Antibody substitutions against Stage V sporulation protein S

The surface covered by the antibody ran along a helix of Stage V sporulation protein S, a target from the Terrabacteria group, and extended onto the end of a second helix and some nearby loops. Small and nonpolar residues lined one stretch of the main helix, while polar and charged ones gathered around its C-terminal end. The binder was an antibody Fv, made of a heavy-chain and a light-chain variable domain. All structures and outcomes here were computational predictions, and none came from an experiment.

Target sequence: METLRVSGKSRPNAVAGAIAALIRTEGQLEVQAIGPAAVNQAVKALAIARSYLEGDHLDLTAQPAFVKLDLESEERTALKFVVLAHTPVR

Starting antibody: VH: EVQLVESGAEVKKPGSSVKVSCKASGGTFSTIIMSWVRQAPGQGLEWMGRITPPVGLARYAQKFQGRVTITADESTSTAYMELSSLRSEDTAVYYCARLFYYGDLISLDYWGQGTTVTVSS VL: QSALTQPASVSGSLGQSVTISCTGTSSLVGKNLKVSWYQQHPGKAPNLMIYDTNRYSGVSNRFSGSKSGNTASLTISGLQAEDEADYYCSSLLRPRLLVFGGGTKLTVL

A model of the two together, with the target as the first chain:
Amino acid sequence: METLRVSGKSRPNAVAGAIAALIRTEGQLEVQAIGPAAVNQAVKALAIARSYLEGDHLDLTAQPAFVKLDLESEERTALKFVVLAHTPVR
Amino acid sequence: EVQLVESGAEVKKPGSSVKVSCKASGGTFSTIIMSWVRQAPGQGLEWMGRITPPVGLARYAQKFQGRVTITADESTSTAYMELSSLRSEDTAVYYCARLFYYGDLISLDYWGQGTTVTVSS
Amino acid sequence: QSALTQPASVSGSLGQSVTISCTGTSSLVGKNLKVSWYQQHPGKAPNLMIYDTNRYSGVSNRFSGSKSGNTASLTISGLQAEDEADYYCSSLLRPRLLVFGGGTKLTVL
């Protein structure tokens, strides 16, 4: 499963483009965010990606969970989003 | 409207490599996911692999795994396919093509004109 | 060993209808086979005609796609001389890799 790590400085439109591309080709991905600013950008990107996918007759679902990341020899608690392709019902 | 223009025909010796380019115009390159497909003389279409330029992810058909490298250069709106350790059976027309999506189905809607690669001693 | 099986050739007379089949094998077995159909004239790149059961932009309504179980079909009605070409189906192998059928040569009599 491909993983995208989002920071508080990530541009939501650029992250959304990557999310949409991976949903189109892989059908799934994981998005990781540490801290509230990164989580905000990740959620915005997920919302924007849904609009990009409308023209493809695709949608996505995202399941949040806590994850512990080993960063610079420290364990950090972060959020991950398991993102799956979904065919819209209409 | 997207247009795909491939590099010119090539003649190669066995054991060498070939790198075919595909320049995209008329669209936003970062949204174009490019596949490579080949066709040997008198034969059917073979999907070789794809590149997802926004993330740089390449995926390859098992038959070509280890011999093919697909890359993209966003600054020039160009995708590349390099096939190494060429053999005579690699003689074919090589196409680039853009992915078209509809739900969970992937298709190829815009195609390059094809690049003839001839491998002979 | 293609995961999609097509007849090698089919023929039909001008003005009649012809149907080309595409059957998934064990590596594609799943519910509701979805394929795309391509037309290729000699010396030219393929053209996308049908995705699942929908016509691609600009494709004549003489071309239609259908599916039942593990078989998809392309039907060409009102055959014209320019319909003489090679036809390919394609679908996805897991994990979302593209595969083509062996191709069908259509001869218009």

Residues were numbered sequentially along each chain, not by an antibody convention. At the start, heavy-chain loops CDR-H1 and CDR-H2 lay against the main helix, with heavy-chain Arg50 forming a salt bridge to target Glu26 and heavy-chain Arg59 pairing with target Glu2 and Glu26. CDR-H3 reached target Arg24, Asp56 and His57, and light-chain CDR-L3 met the end of the main helix. Each mutant was made from, and compared with, the baseline, meaning the best design up to that point.

1. Heavy-chain Pro54Ile, in CDR-H2, ranked far higher than the starting design and became the baseline. Proline had only grazed target Ala18 and Ala21, whereas isoleucine rested against target Gly17 and Ala18. Such small residues leave the face of a helix exposed, and a projecting nonpolar side chain probably covered it better than the compact proline ring.

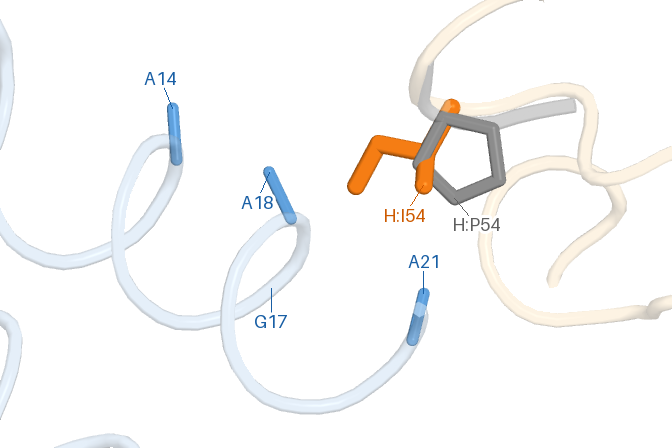
Heavy-chain Pro54Ile, with the old side chain in gray, the new one in orange, and target Ala14, Gly17, Ala18 and Ala21 in blue. Dashes in these pictures mark polar contacts in a single prediction; the text follows the consensus of the predictions, so the two can differ.

2. With heavy-chain Thr52Gln, also in CDR-H2, the design ranked far lower, so threonine stayed. It had made only light contact with target Ala21 and Thr25, while glutamine pressed against Ala21. Closer contact was therefore no guarantee of improvement. The longer side chain may have crowded the helix or put a polar amide against a methyl group that could offer it no hydrogen bond.

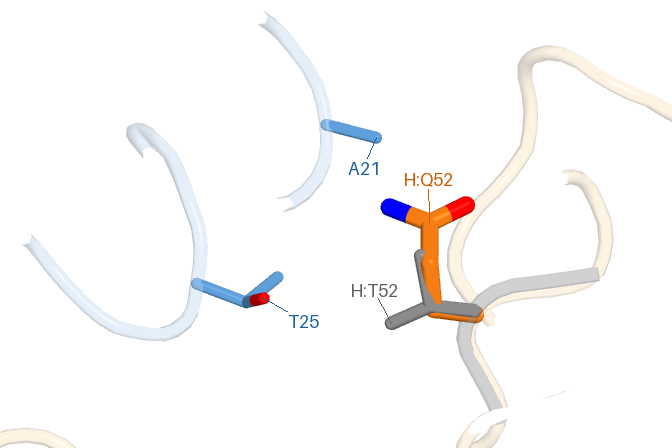
Heavy-chain Thr52Gln beside target Ala21 and Thr25.

3. The CDR-H1 substitution heavy-chain Ile33Ala ranked higher and was carried forward. Isoleucine had sat against target Thr25, which alanine hardly reached, but heavy-chain Tyr101 now made contact with that threonine. Trimming the side chain to a methyl group plausibly let the helix settle against the aromatic ring.

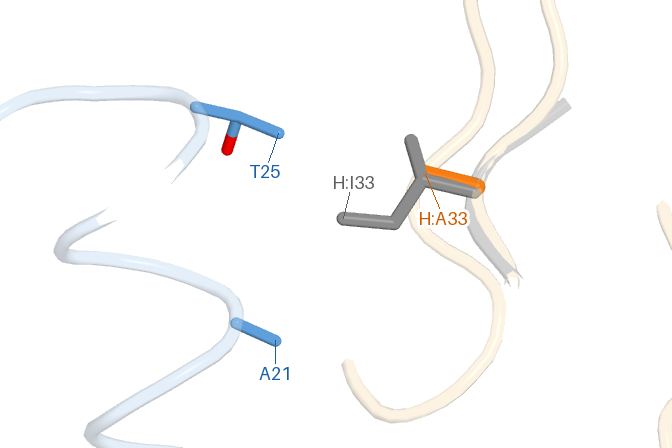
Heavy-chain Ile33Ala with target Ala21 and Thr25.

4. Light-chain Arg96Trp, in CDR-L3, ranked far lower and was discarded. Arginine had hydrogen-bonded to the backbone of target Arg24 and Thr25 and lain along target Thr25, Glu26 and Gly27. Tryptophan kept only the Glu26 contact. Heavy-chain Arg50 also lost its bond to the backbone of target Thr25, and new hydrogen bonds to that threonine from heavy-chain Arg50 and Thr52 did not compensate. The C-terminal end of a helix exposes carbonyl oxygens, which likely suited a flexible, positively charged donor much better than a rigid indole.

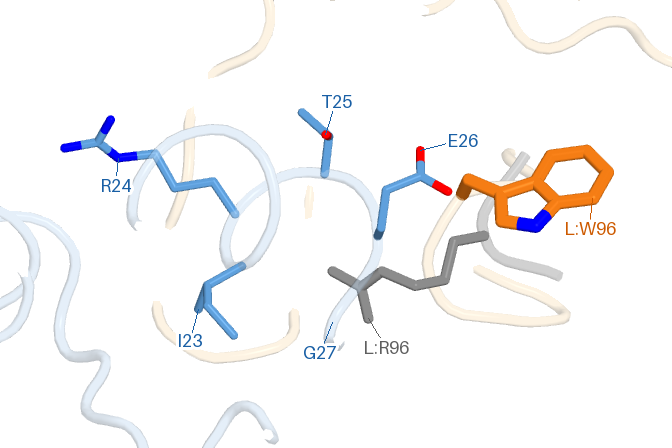
Light-chain Arg96Trp next to target Ile23 through Gly27.

5. Heavy-chain Gly103Met, in CDR-H3, left the ranking about the same, and the baseline kept glycine. The main-chain hydrogen bond to the backbone of target Asp56 survived, and methionine added contacts with target His57 and Thr87. There was evidently room for a long side chain, but little reward for filling it.

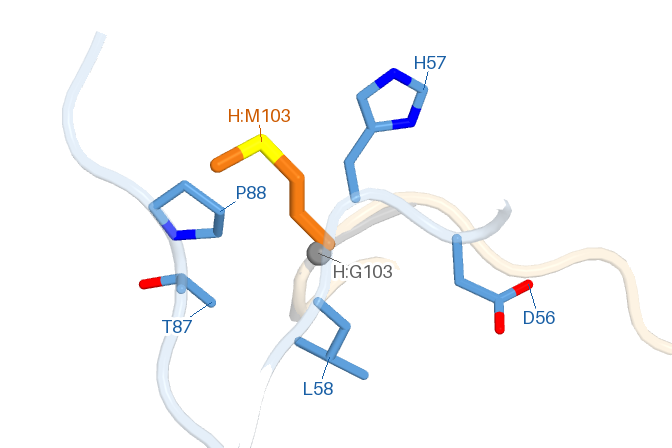
Heavy-chain Gly103Met with target Asp56, His57, Leu58, Thr87 and Pro88.

6. At the same position, heavy-chain Gly103Val ranked far lower and was not kept. Valine touched target Leu58, but the backbone hydrogen bond to target Asp56 disappeared. Unlike methionine, valine branches at the beta carbon, right beside the main chain, and this probably disfavored the loop geometry that the bond required.

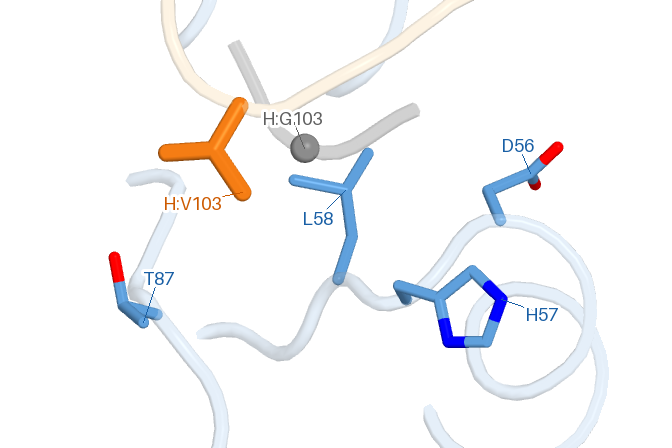
Heavy-chain Gly103Val with target Asp56, His57, Leu58 and Thr87.

7. The mutant carrying heavy-chain Leu57Arg, in CDR-H2, ranked far lower, leaving the baseline in place. Leucine had lain against both target Glu2 and Glu26. Arginine stayed against Glu2 and formed a salt bridge with it, but gave up Glu26. Heavy-chain Arg59 already paired with both glutamates, so another positive charge may have added little while costing a useful nonpolar contact.

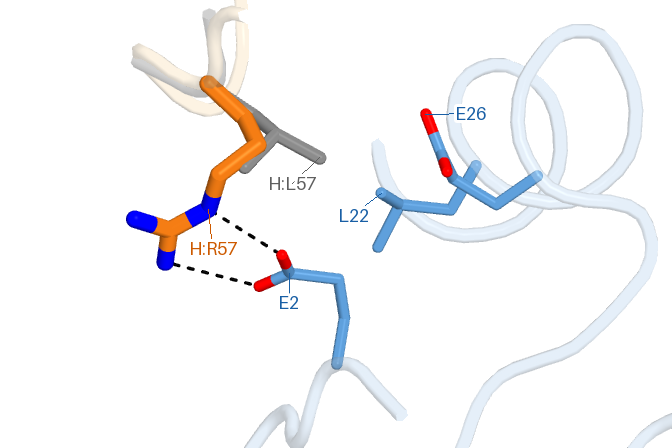
Heavy-chain Leu57Arg near target Glu2, Leu22 and Glu26.

8. Heavy-chain Gly103Gln ranked roughly level with the baseline and was not adopted. Like methionine, glutamine preserved the backbone bond to target Asp56 and reached target His57 and Thr87. A polar and a nonpolar side chain thus fared alike, suggesting that shape near the main chain mattered more than polarity.

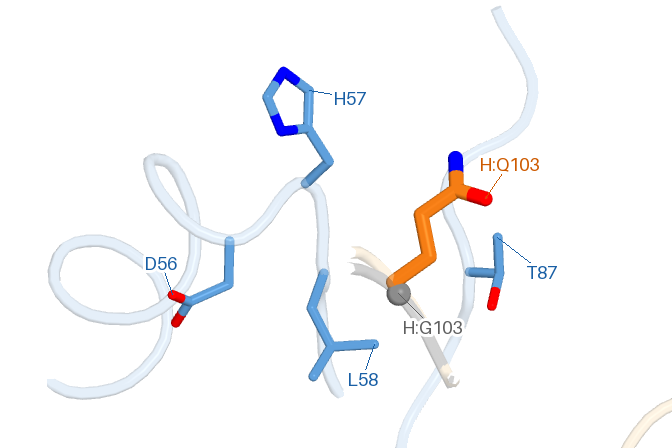
Heavy-chain Gly103Gln beside target Asp56, His57, Leu58 and Thr87.

9. Heavy-chain Leu57Asn ranked far lower, and leucine was retained. Asparagine still met target Glu2 but no longer lay against target Glu26, the same contact that arginine had lost. Glutamate has a short hydrocarbon stem behind its charge, and leucine may have been well shaped to cover the stems of both residues.

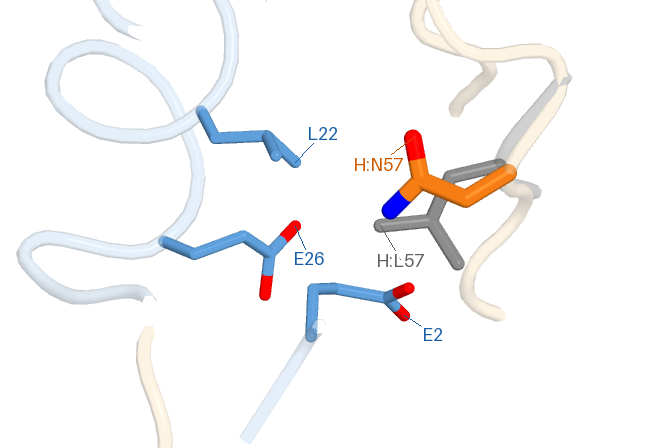
Heavy-chain Leu57Asn with target Glu2, Leu22 and Glu26.

10. Light-chain Arg94Pro, in CDR-L3, made no appreciable difference to the rank and was left out. Neither residue had a consistent contact with the target, which probably explained why removing a charge and constraining the backbone had so little effect.

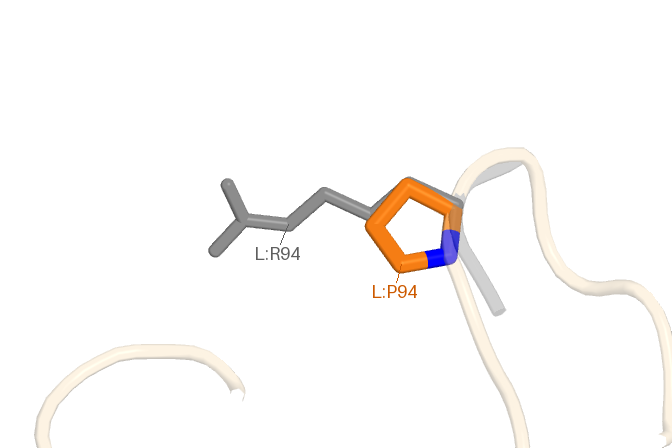
Light-chain Arg94Pro, with no target residue near enough to be drawn.

11. With light-chain Arg96Ser, the design ranked lower, and the baseline stood. Serine merely brushed target Thr25 and Glu26, losing both the close fit of arginine and its hydrogen bonds to the backbone of target Arg24 and Thr25. The penalty was smaller than for tryptophan, perhaps because serine brought no bulk to accommodate. Both mutants pointed to the value of a long hydrogen-bond donor at the helix end.

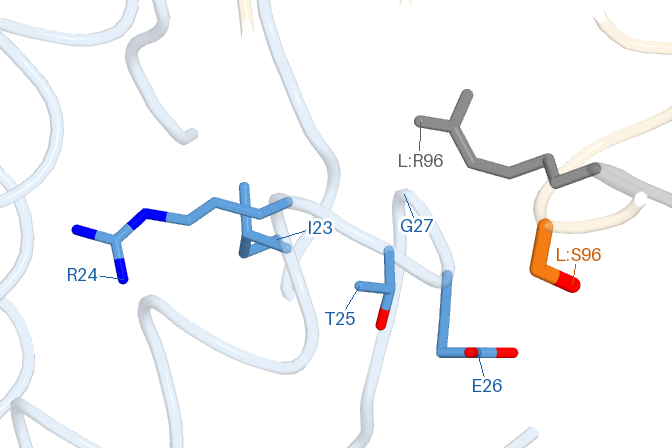
Light-chain Arg96Ser alongside target Ile23 through Gly27.

12. Heavy-chain Leu99Glu, in CDR-H3, ranked higher and joined the baseline. Both side chains only skimmed target Thr25, and the contacts changed elsewhere. Heavy-chain Thr31 came against target Gly17 and formed a hydrogen bond from its own backbone to target Arg24. Meanwhile, heavy-chain Ile54 lost contact with target Gly17, and heavy-chain Arg50 lost its bond to the backbone of target Thr25 and its salt bridge to target Glu26. Glutamate may have acted indirectly by adjusting the loops, but these mixed changes did not clearly explain the gain.

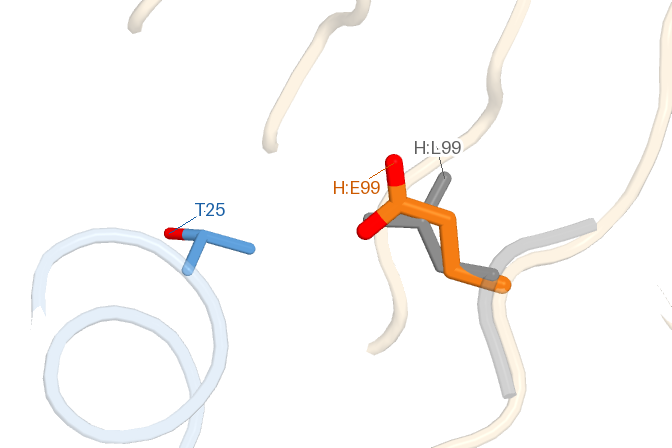
Heavy-chain Leu99Glu near target Thr25.

13. Heavy-chain Ala33Gly ranked far lower and was dropped. Alanine had only a faint contact with target Thr25, and the glycine mutant could not be placed reliably on the target, so its contacts offered no explanation. Removing the methyl group may have loosened CDR-H1 or left a cavity. The position seemed to favor a side chain that was small but still present.

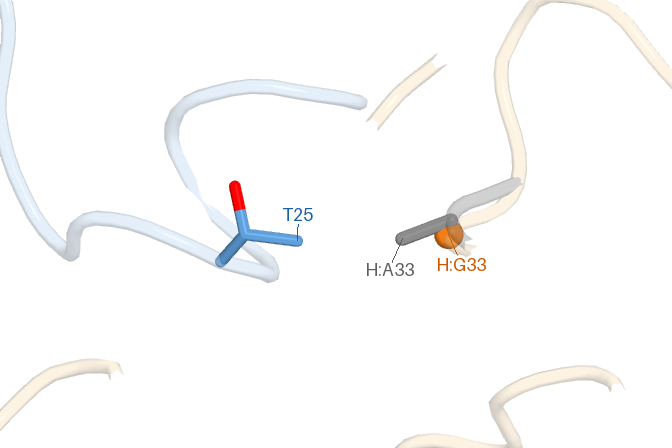
Heavy-chain Ala33Gly, overlaid on the baseline pose, with target Thr25.

14. The ranking was essentially unchanged by heavy-chain Leu105Ala, in CDR-H3, so leucine remained. Neither side chain engaged the target in any sustained way. Light-chain Arg96 lost its contact with target Gly27, apparently a minor part of its contribution.

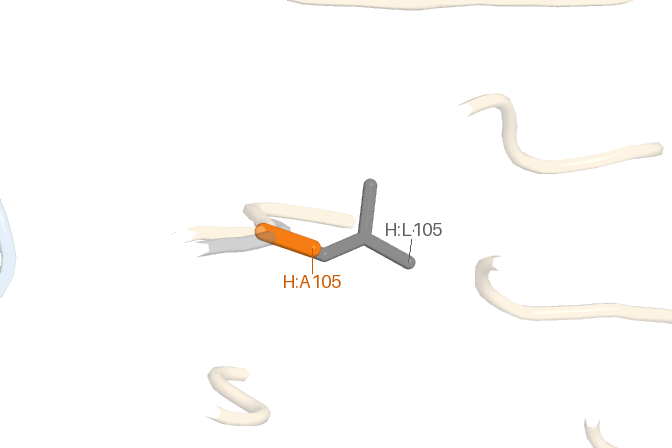
Heavy-chain Leu105Ala, with no target residue close enough to appear.

15. Heavy-chain Asp104Gly, one position earlier in the loop, ranked on a par with the baseline and was not carried forward. Both residues lay at the fringe of target Leu58 and Thr87. Heavy-chain Gly103 gained a main-chain hydrogen bond to the backbone of target His57, although greater loop flexibility may have offset any benefit.

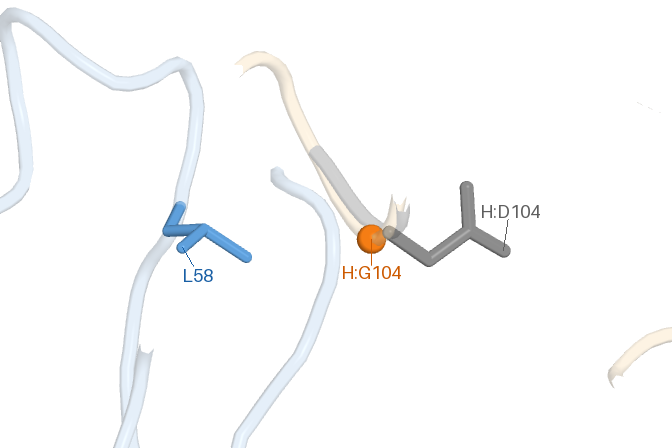
Heavy-chain Asp104Gly beside target Leu58.

16. In CDR-H2, heavy-chain Arg50Trp ranked far lower and was rejected. In this baseline, arginine rested against target Thr25 without its earlier salt bridge. The tryptophan mutant gave no trustworthy model of the complex, leaving the cause uncertain. A broad, rigid ring may not have fitted where the slender arginine had lain.

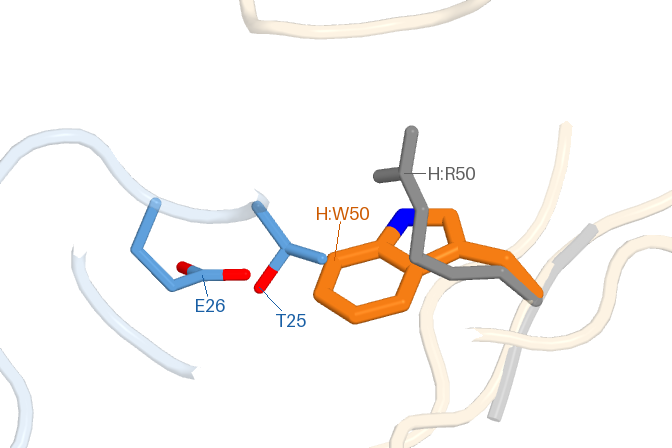
Heavy-chain Arg50Trp, superposed on the baseline pose, with target Thr25 and Glu26.

17. The heavy-chain Thr31Asp mutant, altered in CDR-H1, ranked far lower, and threonine was kept. Threonine had touched target Gly17 and bonded through its backbone to target Arg24, whereas aspartate held no stable contact. The antibody shifted on the target, and light-chain Arg96 lost contact with target Gly27. A carboxylate is costly to remove from water, which may have made it a poor partner for the helix surface at Gly17.

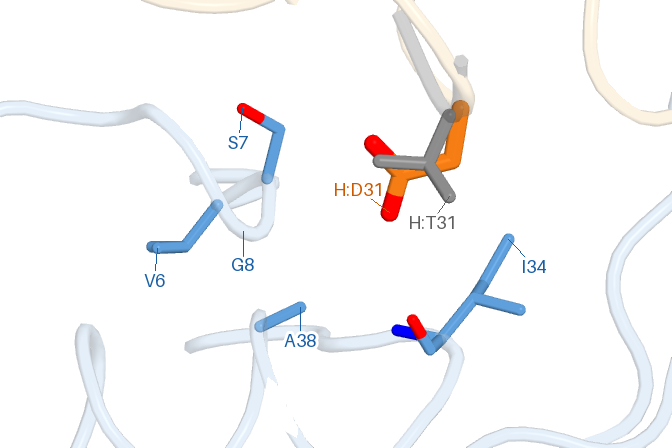
Heavy-chain Thr31Asp, with the baseline antibody laid onto the mutant pose, and target Val6, Ser7, Gly8, Ile34 and Ala38.

18. Heavy-chain Gly103Glu ranked about the same and did not replace the baseline. Glutamate kept the backbone bond to target Asp56 and added contacts with target His57 and Thr87, while heavy-chain Ile54 regained target Gly17. Even a negative charge was tolerated here, supporting the inference that the backbone bond was what counted.

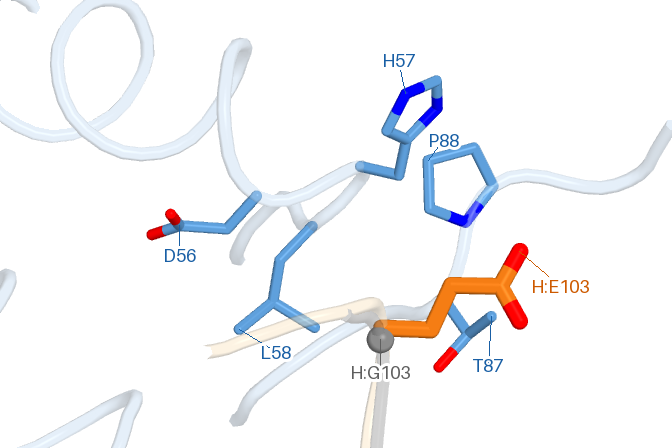
Heavy-chain Gly103Glu with target Asp56, His57, Leu58, Thr87 and Pro88.

The best design overall carried heavy-chain Ile33Ala + Pro54Ile + Leu99Glu, with the light chain unchanged. It ranked far higher than the start in predicted binding, and its interface was modelled with confidence.

Final antibody: VH: EVQLVESGAEVKKPGSSVKVSCKASGGTFSTIAMSWVRQAPGQGLEWMGRITPIVGLARYAQKFQGRVTITADESTSTAYMELSSLRSEDTAVYYCAREFYYGDLISLDYWGQGTTVTVSS VL: QSALTQPASVSGSLGQSVTISCTGTSSLVGKNLKVSWYQQHPGKAPNLMIYDTNRYSGVSNRFSGSKSGNTASLTISGLQAEDEADYYCSSLLRPRLLVFGGGTKLTVL

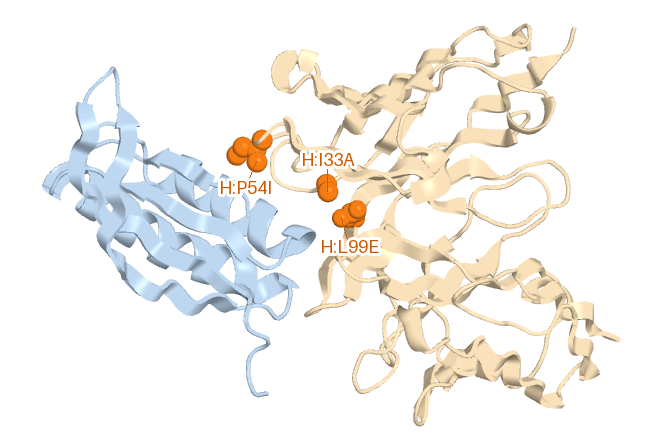
The whole final complex, with the target in pale blue, the antibody in pale orange, and the side chains that differ from the start as orange spheres.

Along the main helix of the target, the predictions favored uncharged side chains of modest size: heavy-chain Thr31 on target Gly17, heavy-chain Ile54 on target Ala18, and heavy-chain Val55 on target Leu22, although that valine was never varied. Size mattered nearby, where alanine was preferred to both isoleucine and glycine at heavy-chain position 33, and threonine to glutamine at heavy-chain position 52.

Around the helix end, they favored light-chain Arg96 bonding to the target backbone, heavy-chain Arg50 against target Thr25, and nonpolar heavy-chain Leu57 across target Glu2 and Glu26, whose charges were met by heavy-chain Arg59. That last arginine was not varied, nor were heavy-chain Tyr101 and Tyr102, which together covered target Arg24, Thr25, Asp56 and His57. Heavy-chain position 103 accepted every tested residue that kept its backbone bond to target Asp56, and glutamate was preferred to leucine at heavy-chain position 99, probably for indirect reasons.

The predictions argued against beta branching at heavy-chain position 103, aspartate at heavy-chain position 31, polar replacements for heavy-chain Leu57, tryptophan in place of heavy-chain Arg50, and either a bulky or a short substitute for light-chain Arg96. An added contact or salt bridge did not by itself improve predicted binding, and close fit along the helix, with the backbone bonds to target Arg24 and Asp56 intact, appeared to matter more.